# Redesigning a minibinder against an ATP-binding cassette domain

The target is an ATP-binding cassette domain-containing protein from Bacillota. Its site consists largely of β-strands, which offer hydrophobic side chains and backbone hydrogen bonds, with charged residues around them.

Target sequence: MDFPENIGFIIENPGFLPHYSGFKNLKYLASIRGTITDDDIRRCIRTVGLDQDDKKSVKNYSLGMKQRLGLAQAMMENPDILILDEPMNALDSIGVSDIREILLDLKGQGKLVILASHIHEDIEILCDEVMKIEAGKVSRM

Starting 90-residue minibinder: SEELRRRYREVAERFRRVKREFEAAGRRGSRELLREMVEVFLEALALLFPRFYDAEPGYVTIAEARGRNIAILPEAVEWLLEEAERRLRQ

Here is the predicted structure of the unmutated complex.
């Protein structure tokens, strides 16, 4: 069975090519399906608060810049489901606010956003339902 | 392992039950039905990714039920269970 097309992930390490720029990394990944344009990629980079024209190699990105790039990668092919593991990690308060706005917008578009986070304020702002996973079993909180 | 095989069977059985209700509801899933399918999805995800086995509280934004979200989620669970079964046979 083919994997459903429209799921975006941030789980663990995204595996970016360290010597490529952010744009070049995303273009490489987008070429696998070939469903989005260079302009779509640049818009997504802008959306996550990165400079679409930055030629800097990802190896020189801060951890926060890598987190933003990972979110752009998860979003760029317009998935219906996003699974985001600690997307606010390593961000300052401005970065957290930026990412919250993005996630609220995705929610407003009717997307399913599964957010793993330990930050209570983010949960209160973003989540309609709160679930706990213990030993592979889900329960409501 | 034996534990993983047991968990796989439990998740697969739960998926079959929830899927039947999902199909019976047609394109208009309730919020509760969508929540149950998301729960099954997370349990299936935990079979493949140890990151989700004992996660800090899994926090879910469940948007209003929309046709595409409802339609794609059972396919995603099915894929995860097939991949888990494949790994158990290795």
């Amino acid at each position: 069975m083919d994997f459903p097309e429209n799921i975006g992930f941030i789980i663990e390490n995204p595996g970016f090519l360290p010597h490529y720029s952010g744009f070049k990394n995303l273009k490489y990944l987008a070429s696998i399906r070939g469903t989005i344009t260079d302009d779509d990629i640049r818009r997504c980079i802008r959306t996550v608060g990165l400079d679409q024209d930055d030629k800097k190699s990802v190896k020189n990105y801060s951890l926060g810049m890598k987190q933003r790039l990972g979110l752009a990668q998860a979003m760029m092919e317009n998935p219906d489901i996003l699974i985001l593991d600690e997307p606010m990690n390593a961000l300052d308060s401005i970065g957290v606010s930026d990412i919250r706005e993005i996630l609220l917008d995705l929610k407003g578009q009717g997307k399913l956003v599964i957010l793993a986070s330990h930050i209570h304020e983010d949960i209160e702002i973003l989540c309609d339902e709160v679930m706990k996973i213990e030993a592979g079993k889900v329960s409501r909180m | 392992s034996e534990e993983l095989r047991r968990r796989y069977r439990e998740v697969a059985e739960r998926f079959r039950r929830v899927k039947r209700e999902f199909e019976a509801a047609g394109r208009r899933g309730s919020r509760e039905l969508l929540r149950e399918m998301v729960e099954v999805f997370l349990e299936a995800l935990a079979l493949l990714f140890p990151r989700f086995y004992d996660a800090e509280p899994g926090y879910v934004t469940i948007a209003e039920a929309r046709g595409r979200n409802i339609a794609i989620l059972p396919e995603a669970v099915e894929w995860l269970l097939e991949e888990a079964e494949r790994r158990l046979r290795q």

All structures and binding effects here, however plausible, are computed rather than measured. Each step mutates the running best. Mutated residues belong to the binder, and the partners they touch belong to the target.

## Step 1: I62A, N69F

Loop residue I62 rests against target E129 and hydrogen-bonds through its backbone to D128. N69, in helix 3, bonds to the G110 backbone.

With I62A and N69F in place, the binder is predicted to far outperform the start, and both mutations are carried forward. A62 only grazes K107, while F69 nestles against D80, I81, G110, K111 and L112. The ring probably helps by covering nonpolar surface, although neither mutation is tested alone.

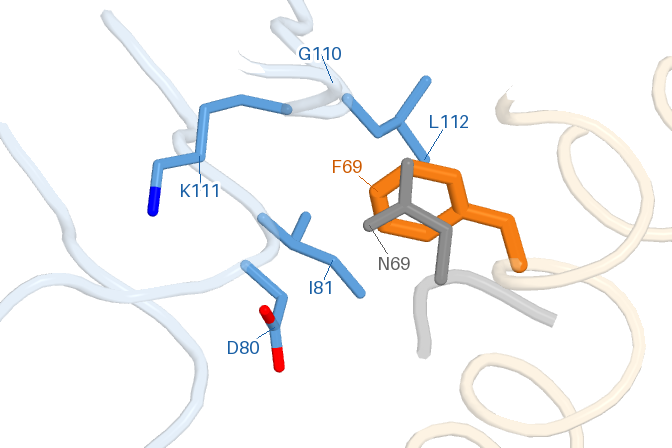
N69F with target D80, I81, G110, K111 and L112, showing the old side chain gray, the new orange and target residues blue. The close-ups each come from a single predicted structure, whose polar contacts are dashed; the text follows the consensus of the predictions, so the two can differ.

## Step 2: Y53D, T61V

Loop residue Y53 pairs backbones with A135 and G136. T61, also in a loop, touches L112 and hydrogen-bonds to D128 and the K111 backbone.

The variant's predicted affinity is far lower than the running best's. D53 stays beside A135 and G136 without the backbone pairing, and V61 loses the K111 bond, presumably for lack of a hydroxyl. Either loss could matter.

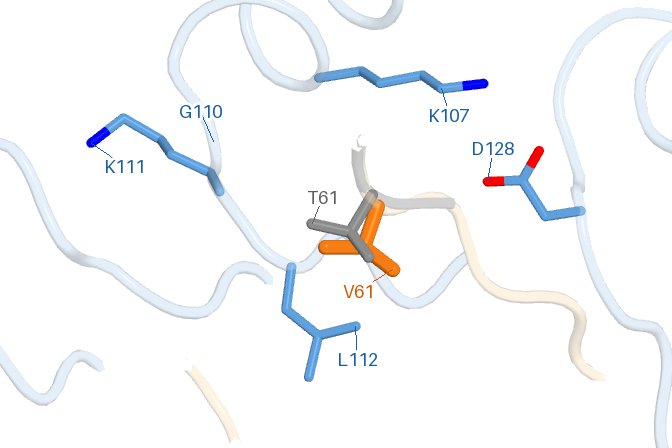
T61V beside target K111, L112 and D128.

## Step 3: E39P, L48G, F49V, Y59V

In helix 2, E39 forms a salt bridge with R140 and L48 brushes M1. Loop residue F49 touches M1 and F3. Strand residue Y59 contacts L112, I114 and M131 and pairs with D128 and E129.

With these mutations, the binder is expected to bind far less avidly. No reliable bound arrangement emerges. Proline and glycine may destabilize the helix, while the valines remove aromatic surface.

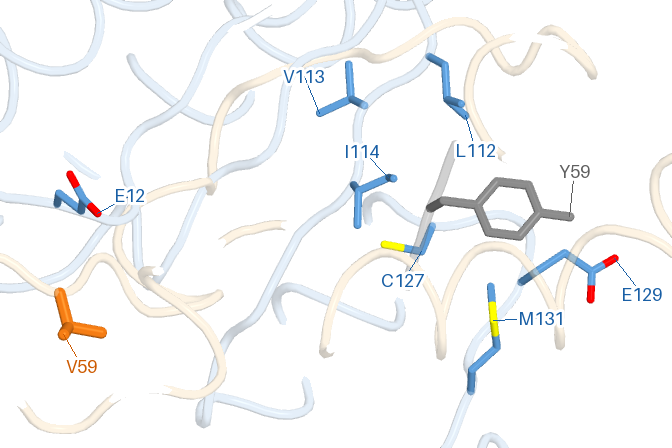
Y59V, overlaid on the earlier pose, near target L112, I114, E129 and M131.

## Step 4: F41I, F49L

F41, in helix 2, sits against I7, I83 and I114, while F49 meets M1 and F3.

Relative to the running best, the pair makes the predicted interaction far weaker, and the binder cannot be placed with confidence. Both replacements are hydrophobic, suggesting that ring size or shape matters at one or both positions.

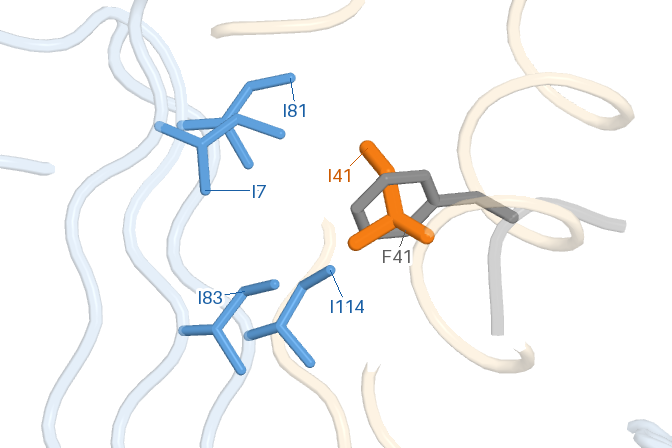
F41I among target I7, I81, I83 and I114.

## Step 5: E32I, G58L, F69W, W79M

E32, in helix 2, bridges to R140, and strand residue G58 pairs with L115. In helix 3, F69 covers the I81 and L112 patch, and W79 covers M1 through P4.

The computed effect is about neutral, and the running best stays. I32 loses contact and M79 retains only P4, but W69 keeps most of its patch, and L58 touches A116 and I133 while pairing with M131. Gains may offset losses.

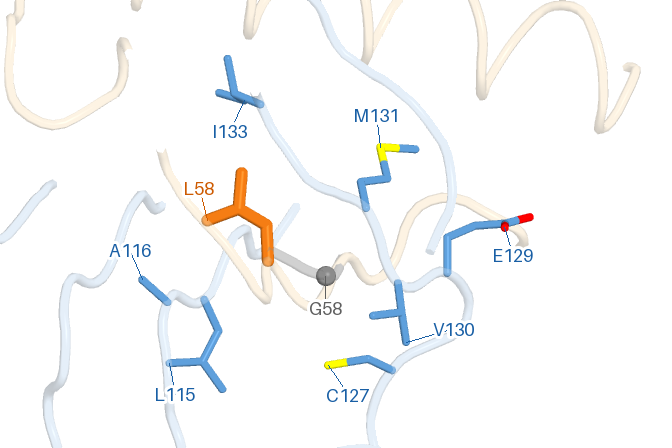
G58L near target L115, A116, M131 and I133.

## Step 6: Y53R, V60K

Y53 lies along A135 and G136. Strand residue V60 touches K107 and D128 and pairs backbones with V113.

With both mutations in place, the binder is predicted to underperform the running best. R53 preserves its backbone bonds, whereas K60 contacts K107, L126, C127 and D128 without pairing to V113. The lost pairing, or positive charge beside target K107, may be responsible.

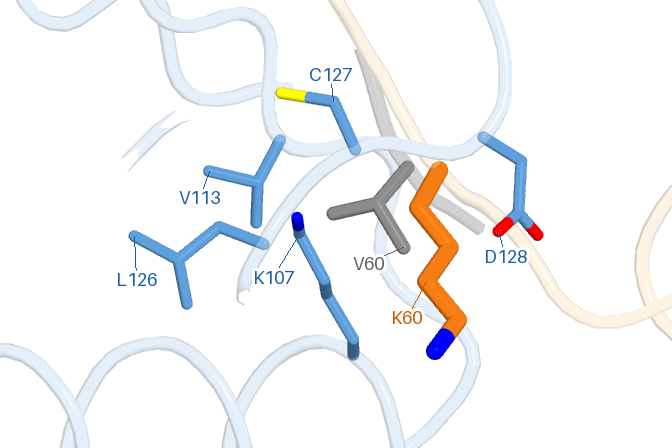
V60K near target K107, V113, L126 and D128.

## Step 7: R35F, A55L

R35, in helix 2, forms a salt bridge with E129 and bonds to the V130 backbone. Strand residue A55 pairs with I133.

This variant has lower predicted affinity than the running best. F35 lies against D128, E129 and M131, and L55 keeps its pairing. Binder Y59 and V60 lose some packing, so added bulk at either site may disturb the strand's fit.

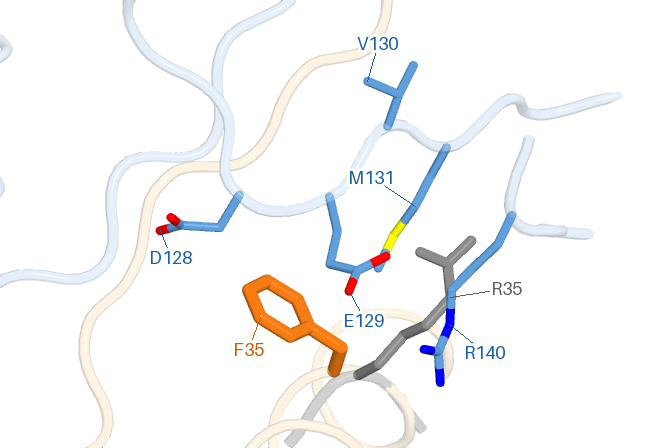
R35F beside target D128, E129, V130 and M131.

## Step 8: E10I, L42A, E43K, G58L

E10, in helix 1, bridges to K137. In helix 2, L42 touches M131 and I133, and E43 meets K137 and V138. G58 pairs with L115.

The mutated binder is expected to hold the target far less avidly, and its position is unresolved. Since G58L is tolerated in step 5, likelier causes are reduced packing at position 42 and less favorable charge around target K137.

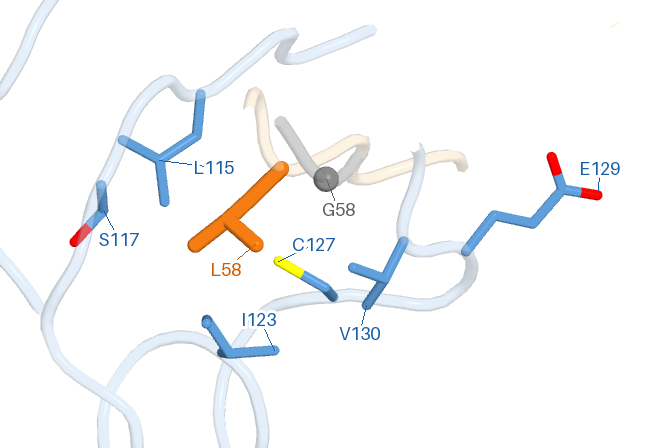
G58L near target L115, S117, I123 and V130.

## Step 9: R31H, L42W, E56Y, W79F

R31, in helix 2, bridges to E129 and bonds to the D128 backbone. L42 contacts M131 and I133, strand residue E56 touches K132, and W79 covers M1 through P4.

Together these mutations make the modelled interaction far weaker. H31 has no lasting partner, W42 also reaches I114 and V138, Y56 keeps K132, and F79 meets F3, P4 and F9. Lost polar bonds or crowding by tryptophan could outweigh the added packing.

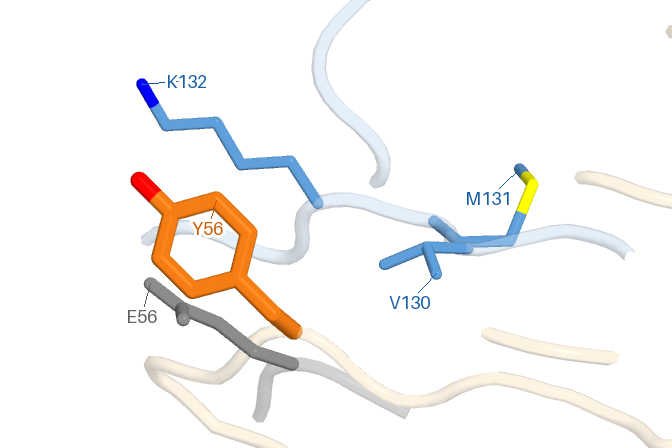
E56Y beside target V130, M131 and K132.

## Step 10: F49M, A55Q, Y59R, I72M

F49 touches M1 and F3, A55 pairs with I133, and Y59 lies against L112, I114, E129 and M131. I72, in helix 3, contacts D80.

The computed verdict is strongly detrimental, with no dependable picture of the complex. Arginine may suit the largely nonpolar surroundings of position 59 poorly, but its effect cannot be separated from the others.

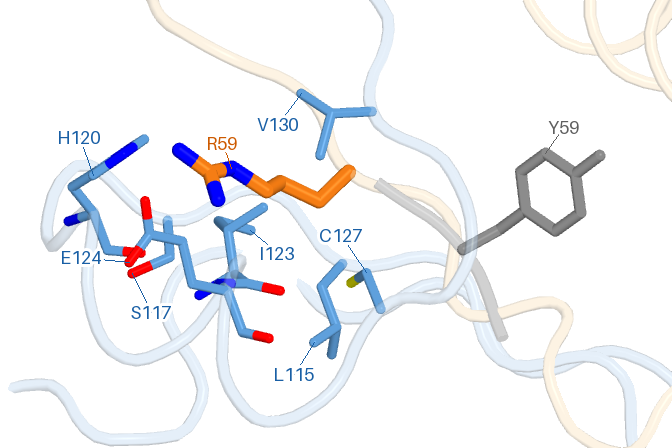
Y59R, overlaid on the earlier pose, near target L115, S117, I123 and V130.

## Step 11: F49S, T61V

F49 rests on M1 and F3, while T61 links to K111, L112 and D128.

With F49S and T61V in place, the binder is predicted to fall far short of the running best. It shifts on the target, leaving S49 without a steady partner and V61 only skimming the strands. Step 2 shares T61V, which casts suspicion on the missing hydroxyl without isolating it.

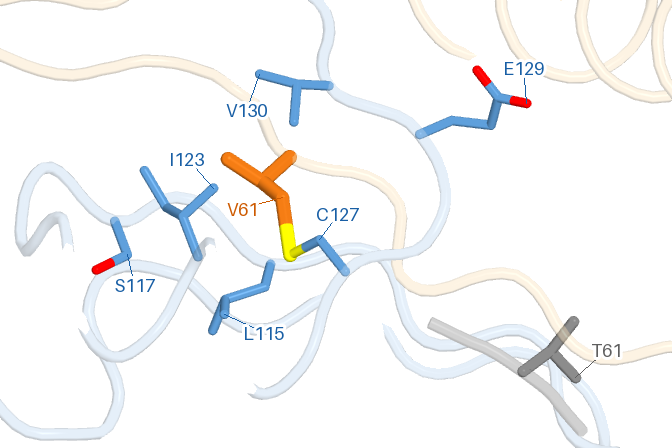
T61V, with the old binder overlaid on the new pose, near target L115, C127, E129 and V130.

## Step 12: F41I, E43W, A55I, V60M

F41 contacts I7, I83 and I114, and E43 bonds to the V138 backbone. A55 and V60 pair with I133 and V113, respectively.

Predicted affinity is far below that of the running best, and no trustworthy binding geometry results. F41I recurs from step 4, making it a suspect, though larger strand side chains could also interfere.

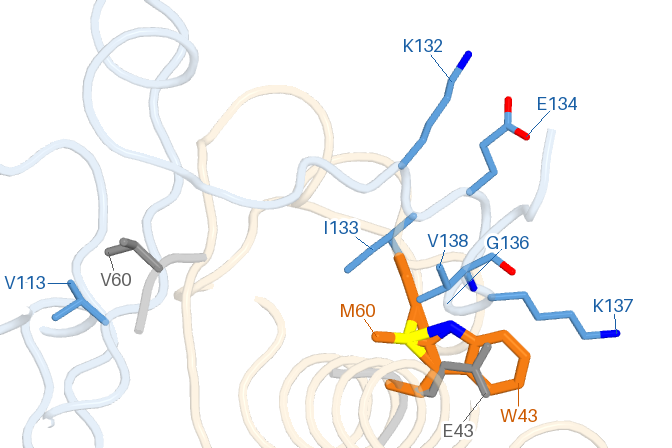
V60M and E43W, overlaid on the earlier pose, with target V113, K137 and V138.

## Step 13: E10Q, A55G

E10 forms a salt bridge with K137, and A55 pairs backbones with I133.

With these small changes, the binder is expected to bind far less avidly. Q10 disengages while G55 stays paired, and binder R51 loses its salt bridges to D85 and E86. The missing charge pairs may explain the drop, perhaps with glycine loosening the preceding loop.

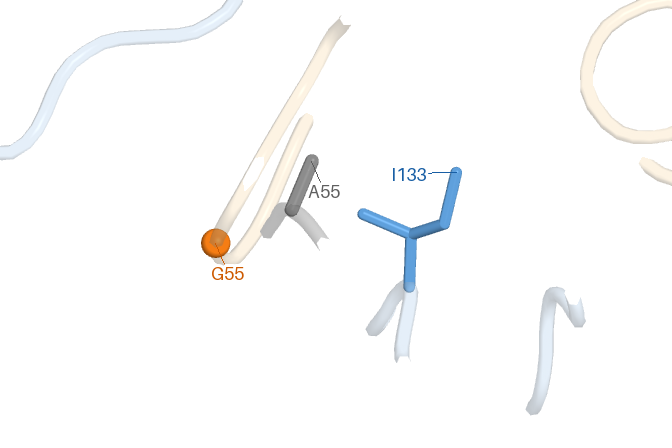
A55G beside target I133.

## Step 14: V38E, L73F

V38, in helix 2, touches M131. L73, in helix 3, contacts I81 and L112.

Relative to the running best, the pair weakens the predicted interaction. E38 sits near the likewise negative E129, which loses its salt bridge with binder R31, and F73 keeps only L112. Charge repulsion is a plausible cause, alongside poorer packing.

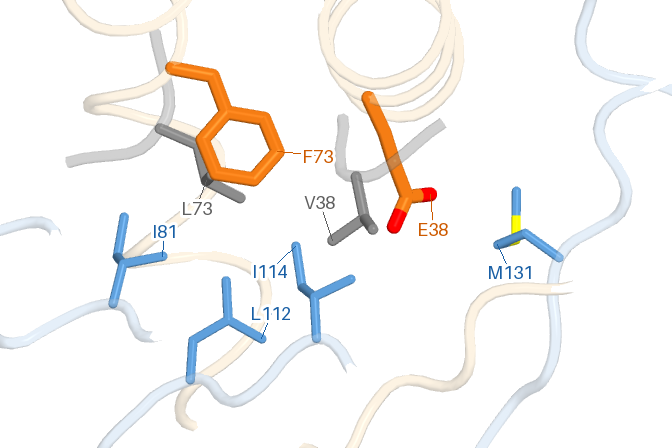
L73F and V38E with target I81, L112, I114 and M131.

## Step 15: R35W, R51V

R35 engages E129 and V130, while loop residue R51 bridges to D85 and E86.

The computed effect is strongly detrimental. W35 leans on E129, M131 and R140, V51 scarcely reaches I11 and D85, and binder P57 loses its pairing with M131. As in step 13, losing the bridges to D85 and E86 may be costly, and bulk at position 35 may again disturb the strand.

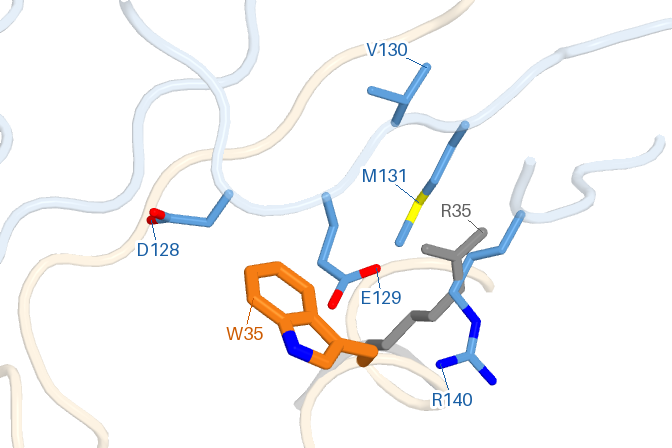
R35W beside target E129, M131 and R140.

## Step 16: E39V, F41I, A55Y, V60R

E39 touches V138 and bridges to R140. F41 meets I7, I83 and I114, while A55 and V60 pair with I133 and V113.

With these mutations in place, the binder is predicted to greatly underperform the running best, and its placement is uncertain. The cause is unresolved, although every variant containing F41I has likewise lacked a well-defined complex.

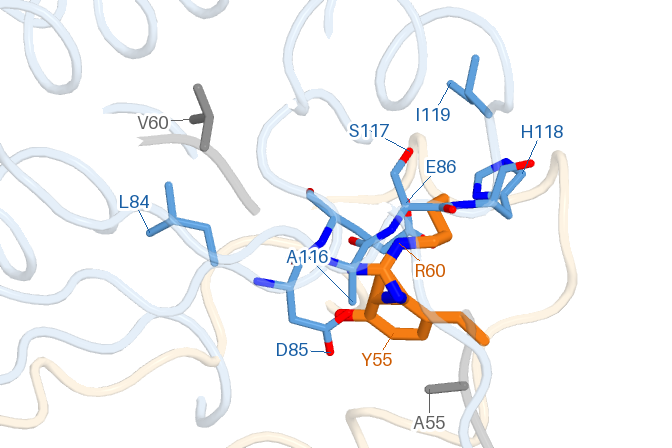
V60R and A55Y, overlaid on the earlier pose, with target D85, E86, A116 and S117.

## Step 17: R35A, P57V, A63S, P74E

R35 bonds to E129 and V130. Strand residue P57 pairs with M131 and touches M131 and I133. Neither loop residue A63 nor P74, in helix 3, makes lasting contact.

The variant's predicted affinity is higher than the running best's, and all four mutations are kept. A35 touches R140, V57 keeps the pairing and adds A116, S63 meets G110, and E74 remains out of contact. Valine generally suits strands, and glutamate helices, better than proline does, which may contribute. The R35 salt bridge appears dispensable in this combination.

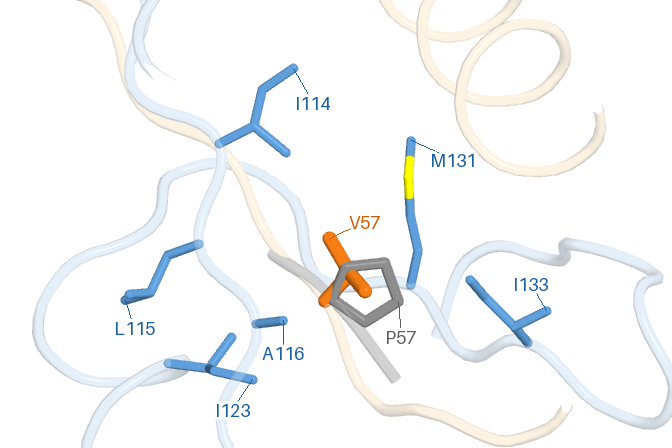
P57V near target L115, A116, M131 and I133.

## The final design and what the target favors

The overall best comes from step 17. It carries R35A, P57V, I62A, A63S, N69F and P74E, and is predicted to bind far better than the start, with a confidently modelled interface.

Final sequence: SEELRRRYREVAERFRRVKREFEAAGRRGSRELLAEMVEVFLEALALLFPRFYDAEVGYVTASEARGRFIAILEEAVEWLLEEAERRLRQ

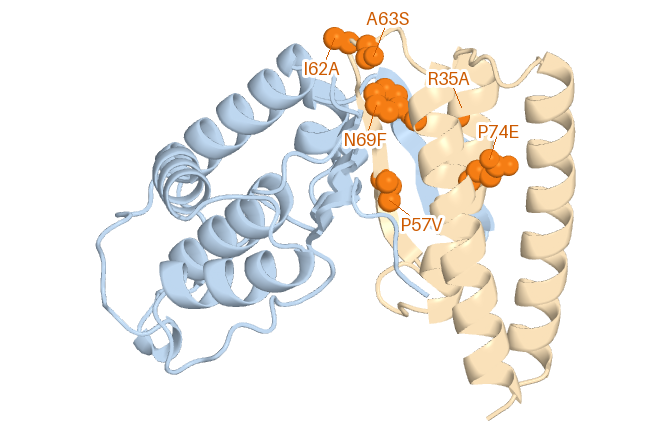
The final complex, with the target pale blue, the binder pale orange and side chains differing from the start as orange spheres.

The predictions favor a binder whose residues 53 to 61 hydrogen-bond along the target's backbone, with alanine at 55, valine at 57 and 60, tyrosine at 59 and threonine at 61. Around this segment they favor aromatic packing: binder F41 on target I83 and I114, F69 on I81 and L112, and F49, now on I11. Binder positions 38 and 42 suit moderate aliphatic side chains. Complementary charges complete the interface, with binder R51 facing D85 and E86, E10 facing K137, and E39 facing R140.

The predictions disfavor replacing the rings at binder positions 41, 49 and 59, large aromatics at 35, negative charge at 38, long side chains at 60, and losing the hydroxyl at 61. Because every step combines mutations, these preferences for single positions remain inferences.